Designing a nanobody against an iron-molybdenum cofactor biosynthesis protein

The target is a dinitrogenase iron-molybdenum cofactor biosynthesis protein from Bacillota, possibly a single domain of it. The binder is a 119-residue nanobody.

Target sequence: MKIAVTAQGPTLDSAIDPRFGRCRYLILADTLANDWTAIPNPVLGEPGGAGIAMAQRLAQEKVEALITGNVGPNAARALSAGGIPVYIAGGGTVRQALGDFREGRLAAASGPTVSAHSGT

Starting nanobody: QVQLVESGGGLVQAGGTLKLSCAASGSTSRINNMAWYRQAPGKQRELVASIFTPGITFYADSVKGRFTISKDNAENTLYLRMNSLKPEDTAVYYCKASENRGRSVDAYWGQGTQVTVSS

This is the structural model for those sequences.
Amino acid sequence: MKIAVTAQGPTLDSAIDPRFGRCRYLILADTLANDWTAIPNPVLGEPGGAGIAMAQRLAQEKVEALITGNVGPNAARALSAGGIPVYIAGGGTVRQALGDFREGRLAAASGPTVSAHSGT
Amino acid sequence: QVQLVESGGGLVQAGGTLKLSCAASGSTSRINNMAWYRQAPGKQRELVASIFTPGITFYADSVKGRFTISKDNAENTLYLRMNSLKPEDTAVYYCKASENRGRSVDAYWGQGTQVTVSS
């Protein structure tokens, strides 16, 4: 199972990046293989479309769930269309957020968590 | 409010099979995760298995391949099928539900059901 996490740095001990479309890194965790990879944000520089572009990239990567801090309206719509549920992390490290997700402690977003143009 | 009632515990010999049930009632529409935890005497409560809508599952390493979590959405009932039971699986098993509260969750717990595996 592949889970995406938005991060400030390239390791599991990096802080969560609360921005979806404008995060520094994307951590892709495979819960079956107990491994992970990090990639720099592949869609940096998209002023009004970064959230949509990131949602499209997650669909291409076959991501099954996203952990982030906030999503804007367009990103939320794109993630929903791609069948990617969103879970909200309030802070802490990627490792902590993955543990909280496994334990059911992260709220599922029912829609956007910020207004348009917030960089998410 | 969500109420959870576990059943199906009991005494079983090693290698045996048991199926736990957890009936959920009340305001269940915002539950996004249900899970089984267990607590052996003198130990901390630990996650055994969890299930998310739309069917994403996790298992503790100690139970992978032996236990299966499932949910009947029509009956609002969570199940844990436990095969190849070992004495170290002896514990009180608790059902947990996580209710989505915007940016946070509320947890609800059942009363627990005892599972005892004899050698």

The site on the target runs from helix residues F101, R102 and E103 into a loop spanning G104 to A108. Strand residue Y87 and loop residues M1 and E64 complete it. Numbering is sequential along each chain, with no antibody scheme.

All structures and binding effects here are computed, and none is an experimental finding. Each design makes substitutions in the baseline, the best nanobody so far, and is compared with it.

Problem: The nanobody's S50, in CDR2, hydrogen bonds to the backbone of target R102. What does S to V at position 50 do?

Solution: It is predicted to weaken binding greatly, and no reliable pose emerges. Valine has no hydroxyl, so the likely cost is that hydrogen bond.

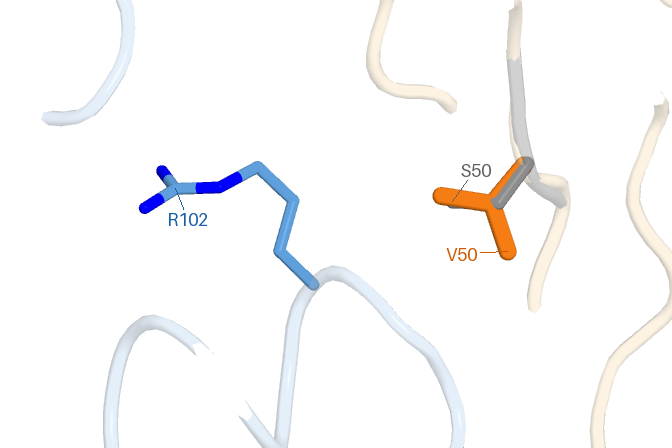
S to V at position 50, overlaid on the baseline pose near target R102, with the old side chain gray, the new one orange and target residues blue. Here and below, any dashes link polar atoms that lie close in one sampled model; only those that persist from model to model count as bonds in the text.

Problem: In CDR1, N32 rests against target A108. How does N to K at position 32 fare?

Solution: The design scores far below the baseline and has no dependable placement. A long, charged lysine may suit this largely uncharged patch poorly.

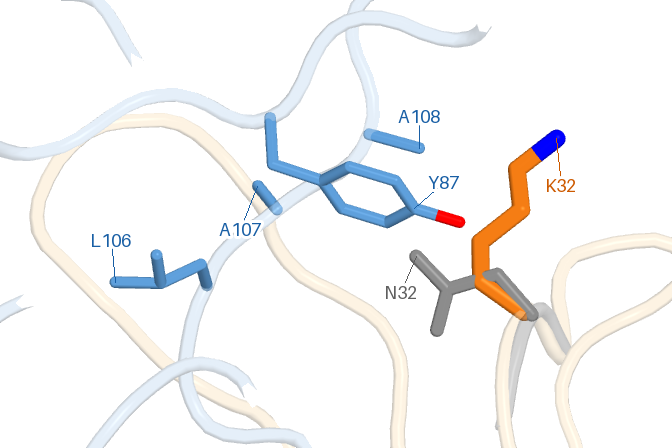
N to K at position 32, overlaid on the baseline pose beside target Y87, L106, A107 and A108.

Problem: Its neighbor N33 lies against target G104. What about N to L at position 33?

Solution: This is expected to be a much weaker binder, with an uncertain pose. Leucine plausibly covers polar backbone atoms without offering them a partner.

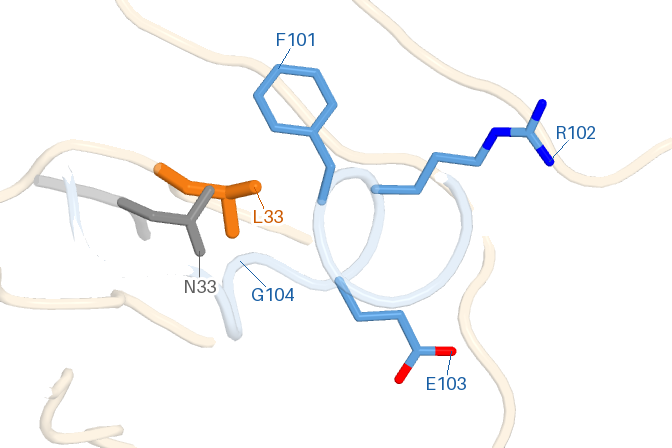
N to L at position 33, near target F101 through G104.

Problem: F58 in CDR2 contacts target M1, I3, T31, F101 and R102. In CDR3, S98 hydrogen bonds to the target's G104 backbone, and G102 grazes target A107 and A108. What follows from F to Y at position 58, S to Y at position 98 and G to A at position 102?

Solution: The combination is computed to be highly unfavorable, and no clear pose results. All three add bulk, so crowding is possible, but none can be singled out.

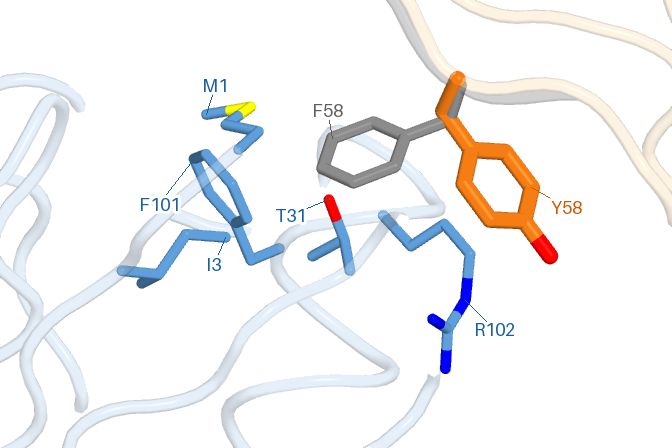
F to Y at position 58, overlaid on the baseline pose among target M1, I3, T31, F101 and R102.

Problem: Alongside F58's contacts, K96 in CDR3 hydrogen bonds to the target's E103 backbone, and the nanobody's S104 brushes target A107. What happens with F to M at position 58, K to R at position 96 and S to V at position 104?

Solution: The design scores far below the baseline, without a trustworthy pose. Losing a flat ring or reshaping the charged group at position 96 could matter, though the effects cannot be separated.

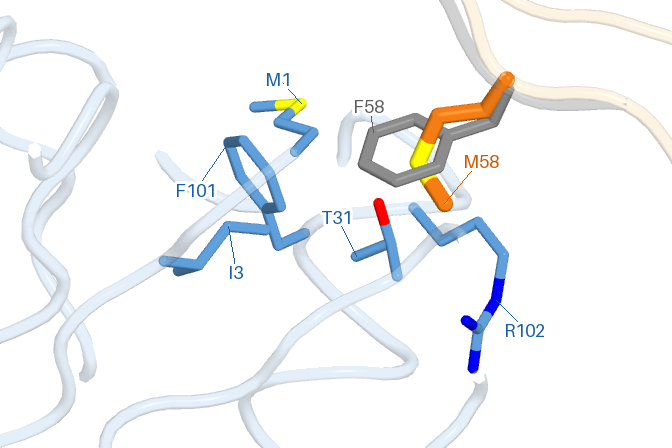
F to M at position 58, overlaid on the baseline pose among target M1, I3, T31, F101 and R102.

Problem: N33 still touches only target G104. How does N to H at position 33 compare?

Solution: It is predicted to strengthen binding, and H33 joins the baseline. The histidine hydrogen bonds to the backbone of target R102 and lies against E103 and G104. Backbone carbonyls at a helix end often lack partners, and this ring probably reaches one that asparagine does not.

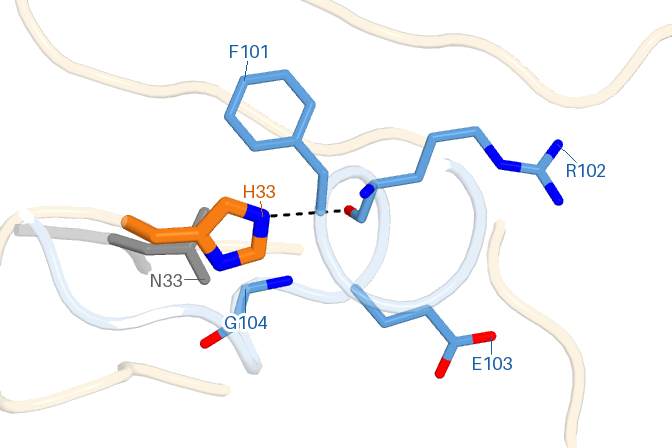
N to H at position 33, near target F101 through G104.

Problem: With H33 engaging target R102, E103 and G104, what does H to D at position 33 do?

Solution: The substitution is computed to be strongly unfavorable, leaving the pose unresolved. Aspartate cannot normally donate a hydrogen bond to a carbonyl, and target E103 may repel it.

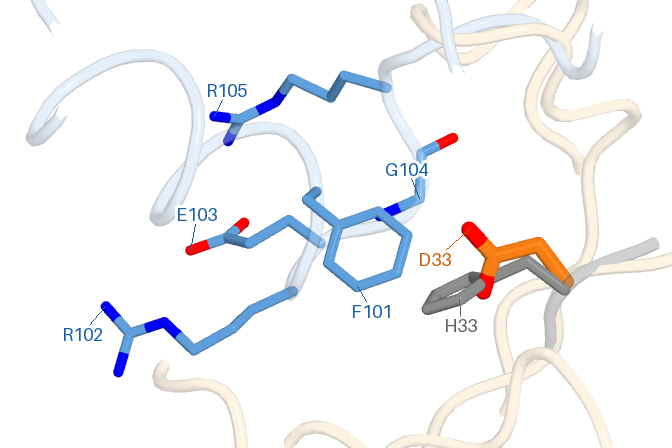
H to D at position 33, overlaid on the baseline pose near target F101 through R105.

Problem: S50 retains its hydrogen bond to the target's R102 backbone. What is the effect of S to Y at position 50?

Solution: A much weaker binder is expected, with no settled pose. Tyrosine has a hydroxyl, but carries it on a large ring that probably does not fit.

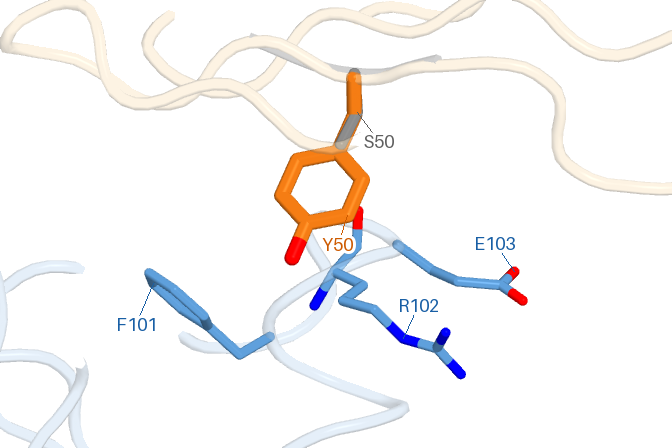
S to Y at position 50, overlaid on the baseline pose near target F101, R102 and E103.

Problem: V105 in CDR3 sits against target R105, L106 and A107. How does V to L at position 105 fare?

Solution: The design scores far below the baseline and cannot be placed with confidence. Both residues are hydrophobic, which suggests that valine's compact shape matters here.

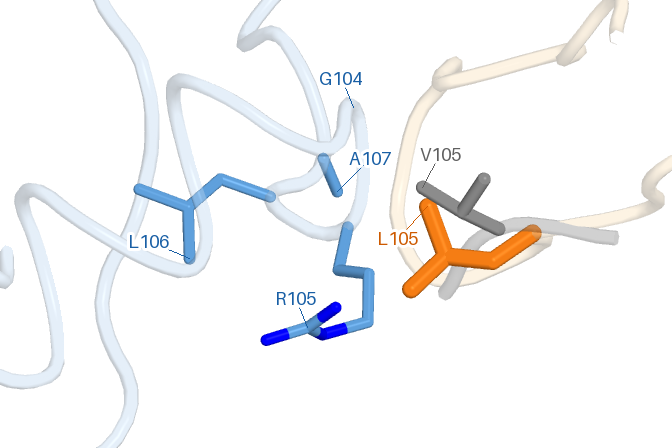
V to L at position 105, beside target G104 through A107.

Problem: In the current baseline, N32 only skims target Y87 and A108. What comes of N to Y at position 32?

Solution: This is expected to be a stronger binder, and Y32 is carried forward. The tyrosine contacts target Y87 and hydrogen bonds to the backbone of G104 and L106. It appears to combine a broad packing surface with the reach to engage the loop.

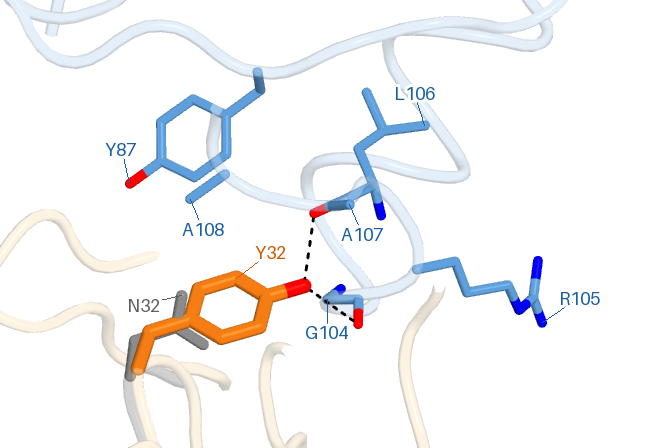
N to Y at position 32, beside target Y87 and G104 through A108.

Problem: F58 now rests on target T31, F101 and R102. What does F to E at position 58 do?

Solution: It is predicted to weaken binding sharply, and no reliable pose is found. Glutamate could in principle pair with target R102, but the ring's packing seems more valuable.

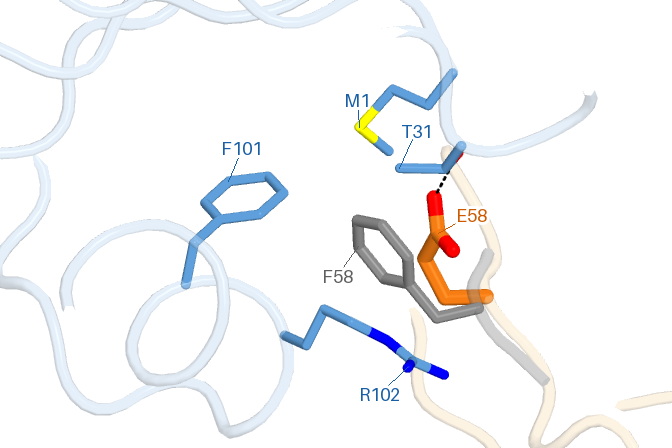
F to E at position 58, near target M1, T31, F101 and R102.

Problem: The nanobody's R103, in CDR3, makes only glancing contact with target A107. What about R to Y at position 103?

Solution: The design scores far below the baseline. The tyrosine reaches target T113, but I56 loses its contact with target E64, and N100 no longer packs against target A108. The new contact may come at the price of shifting the nanobody.

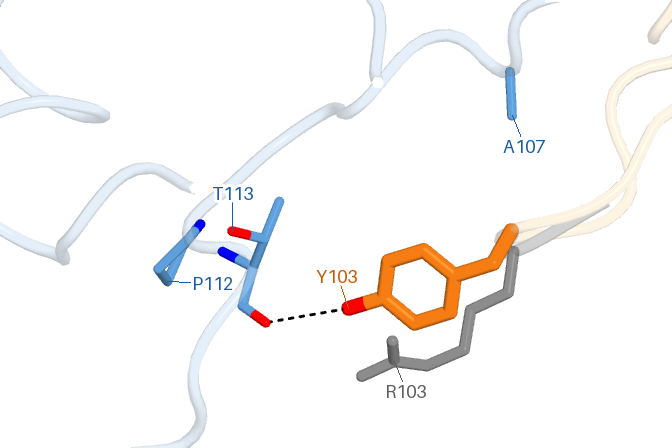
R to Y at position 103, near target A107, P112 and T113.

Problem: S50 bonds to the target's R102 backbone, F52 in CDR2 contacts target Y87 and F101, and S104 grazes target A107. What follows from S to T at position 50, F to L at position 52 and S to V at position 104?

Solution: Together they are computed to be very unfavorable. T50 keeps the hydrogen bond and V104 remains marginal, while L52 touches target F101 but loses Y87. Reduced aromatic packing is a plausible cause, though it is not tested alone.

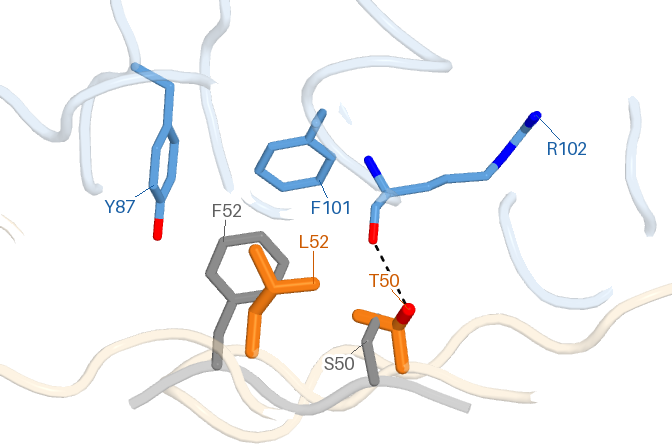
F to L at position 52 and S to T at position 50, near target Y87, F101 and R102.

Problem: S98 hydrogen bonds to the backbone of target G104. How does S to E at position 98 compare?

Solution: Binding is predicted to weaken greatly, and the pose is uncertain. The spot probably suits a short hydrogen bond donor, whereas glutamate is long and brings negative charge near target E103.

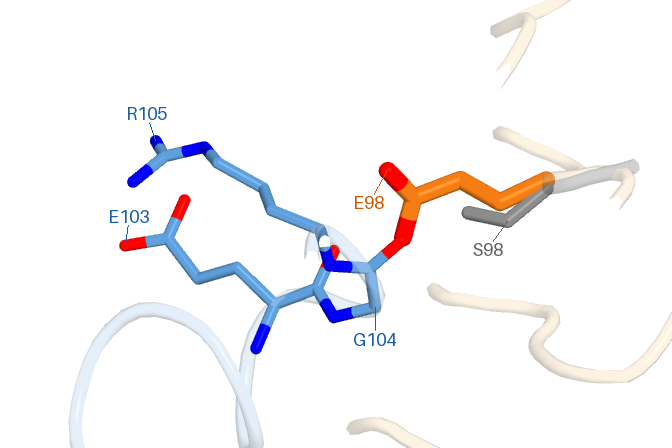
S to E at position 98, overlaid on the baseline pose near target E103, G104 and R105.

Problem: R30 in CDR1 has no lasting target contact, H33 now bonds to the backbone of target R102 and G104, and T57 in CDR2 brushes target M1. What happens with R to G at position 30, H to N at position 33 and T to I at position 57?

Solution: The design scores below the baseline. G30 and I57 add no contacts, while N33 only rests on target G104, losing both hydrogen bonds and the E103 contact. That fits the earlier comparison of histidine with asparagine, although the other substitutions may contribute.

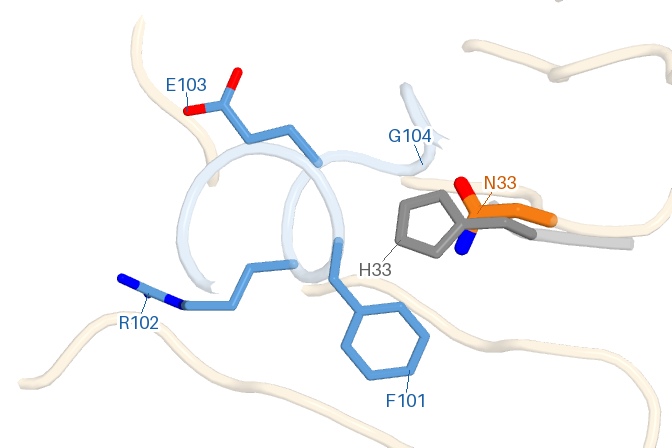
H to N at position 33, near target F101 through G104.

Problem: Neither R30 nor CDR2's P54 consistently touches the target, while I56 lies against target M1 and E64. What comes of R to N at position 30, P to N at position 54 and I to F at position 56?

Solution: The combination is predicted to strengthen binding, and all three are kept. N30 and N54 make no stable contacts, F56 touches the same target residues, and Y32 gains packing against target G104. The larger ring may fit better, but the contacts do not reveal which substitution helps.

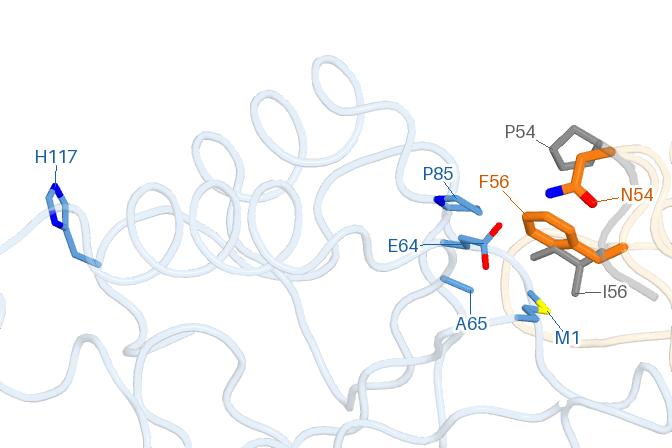
I to F at position 56 and P to N at position 54, near target M1, E64, A65, P85 and H117.

This last design is the best overall, carrying N30, Y32, H33, N54 and F56. It is expected to be a much stronger binder than the starting nanobody, and its modelled interface is confident.

Final nanobody: QVQLVESGGGLVQAGGTLKLSCAASGSTSNIYHMAWYRQAPGKQRELVASIFTNGFTFYADSVKGRFTISKDNAENTLYLRMNSLKPEDTAVYYCKASENRGRSVDAYWGQGTQVTVSS

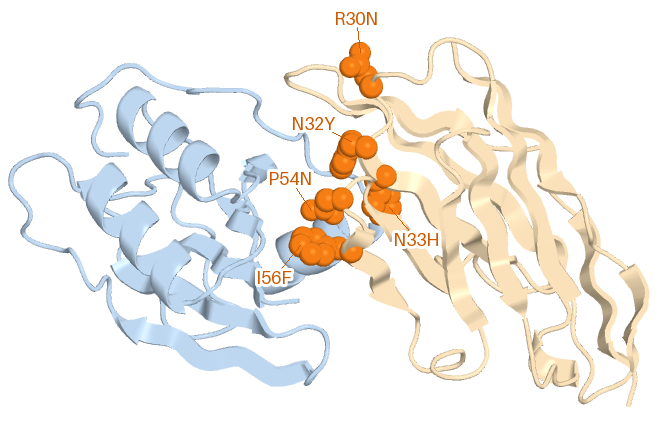
The final complex, with the target pale blue, the nanobody pale orange and side chains that differ from the start as orange spheres.

The predictions favor a binder that hydrogen bonds to the target's backbone from R102 to A108. On the nanobody, Y32 and H33 do this with polar rings, S50 and S98 with small hydroxyl side chains, and K96 and N100 with other polar groups. Framework Y37 bonds to target E103 and L47 contacts target R102, though neither is varied.

Around this network, the predictions favor aromatic packing: F52 on target Y87 and F101, F58 on target R102 and, less certainly, F56 on target M1 and E64. Compact V105 suits the target loop. They argue against acidic residues at nanobody positions 33, 58 and 98, lysine at 32, leucine at 33 or 105, valine or tyrosine at 50, and tyrosine at 103.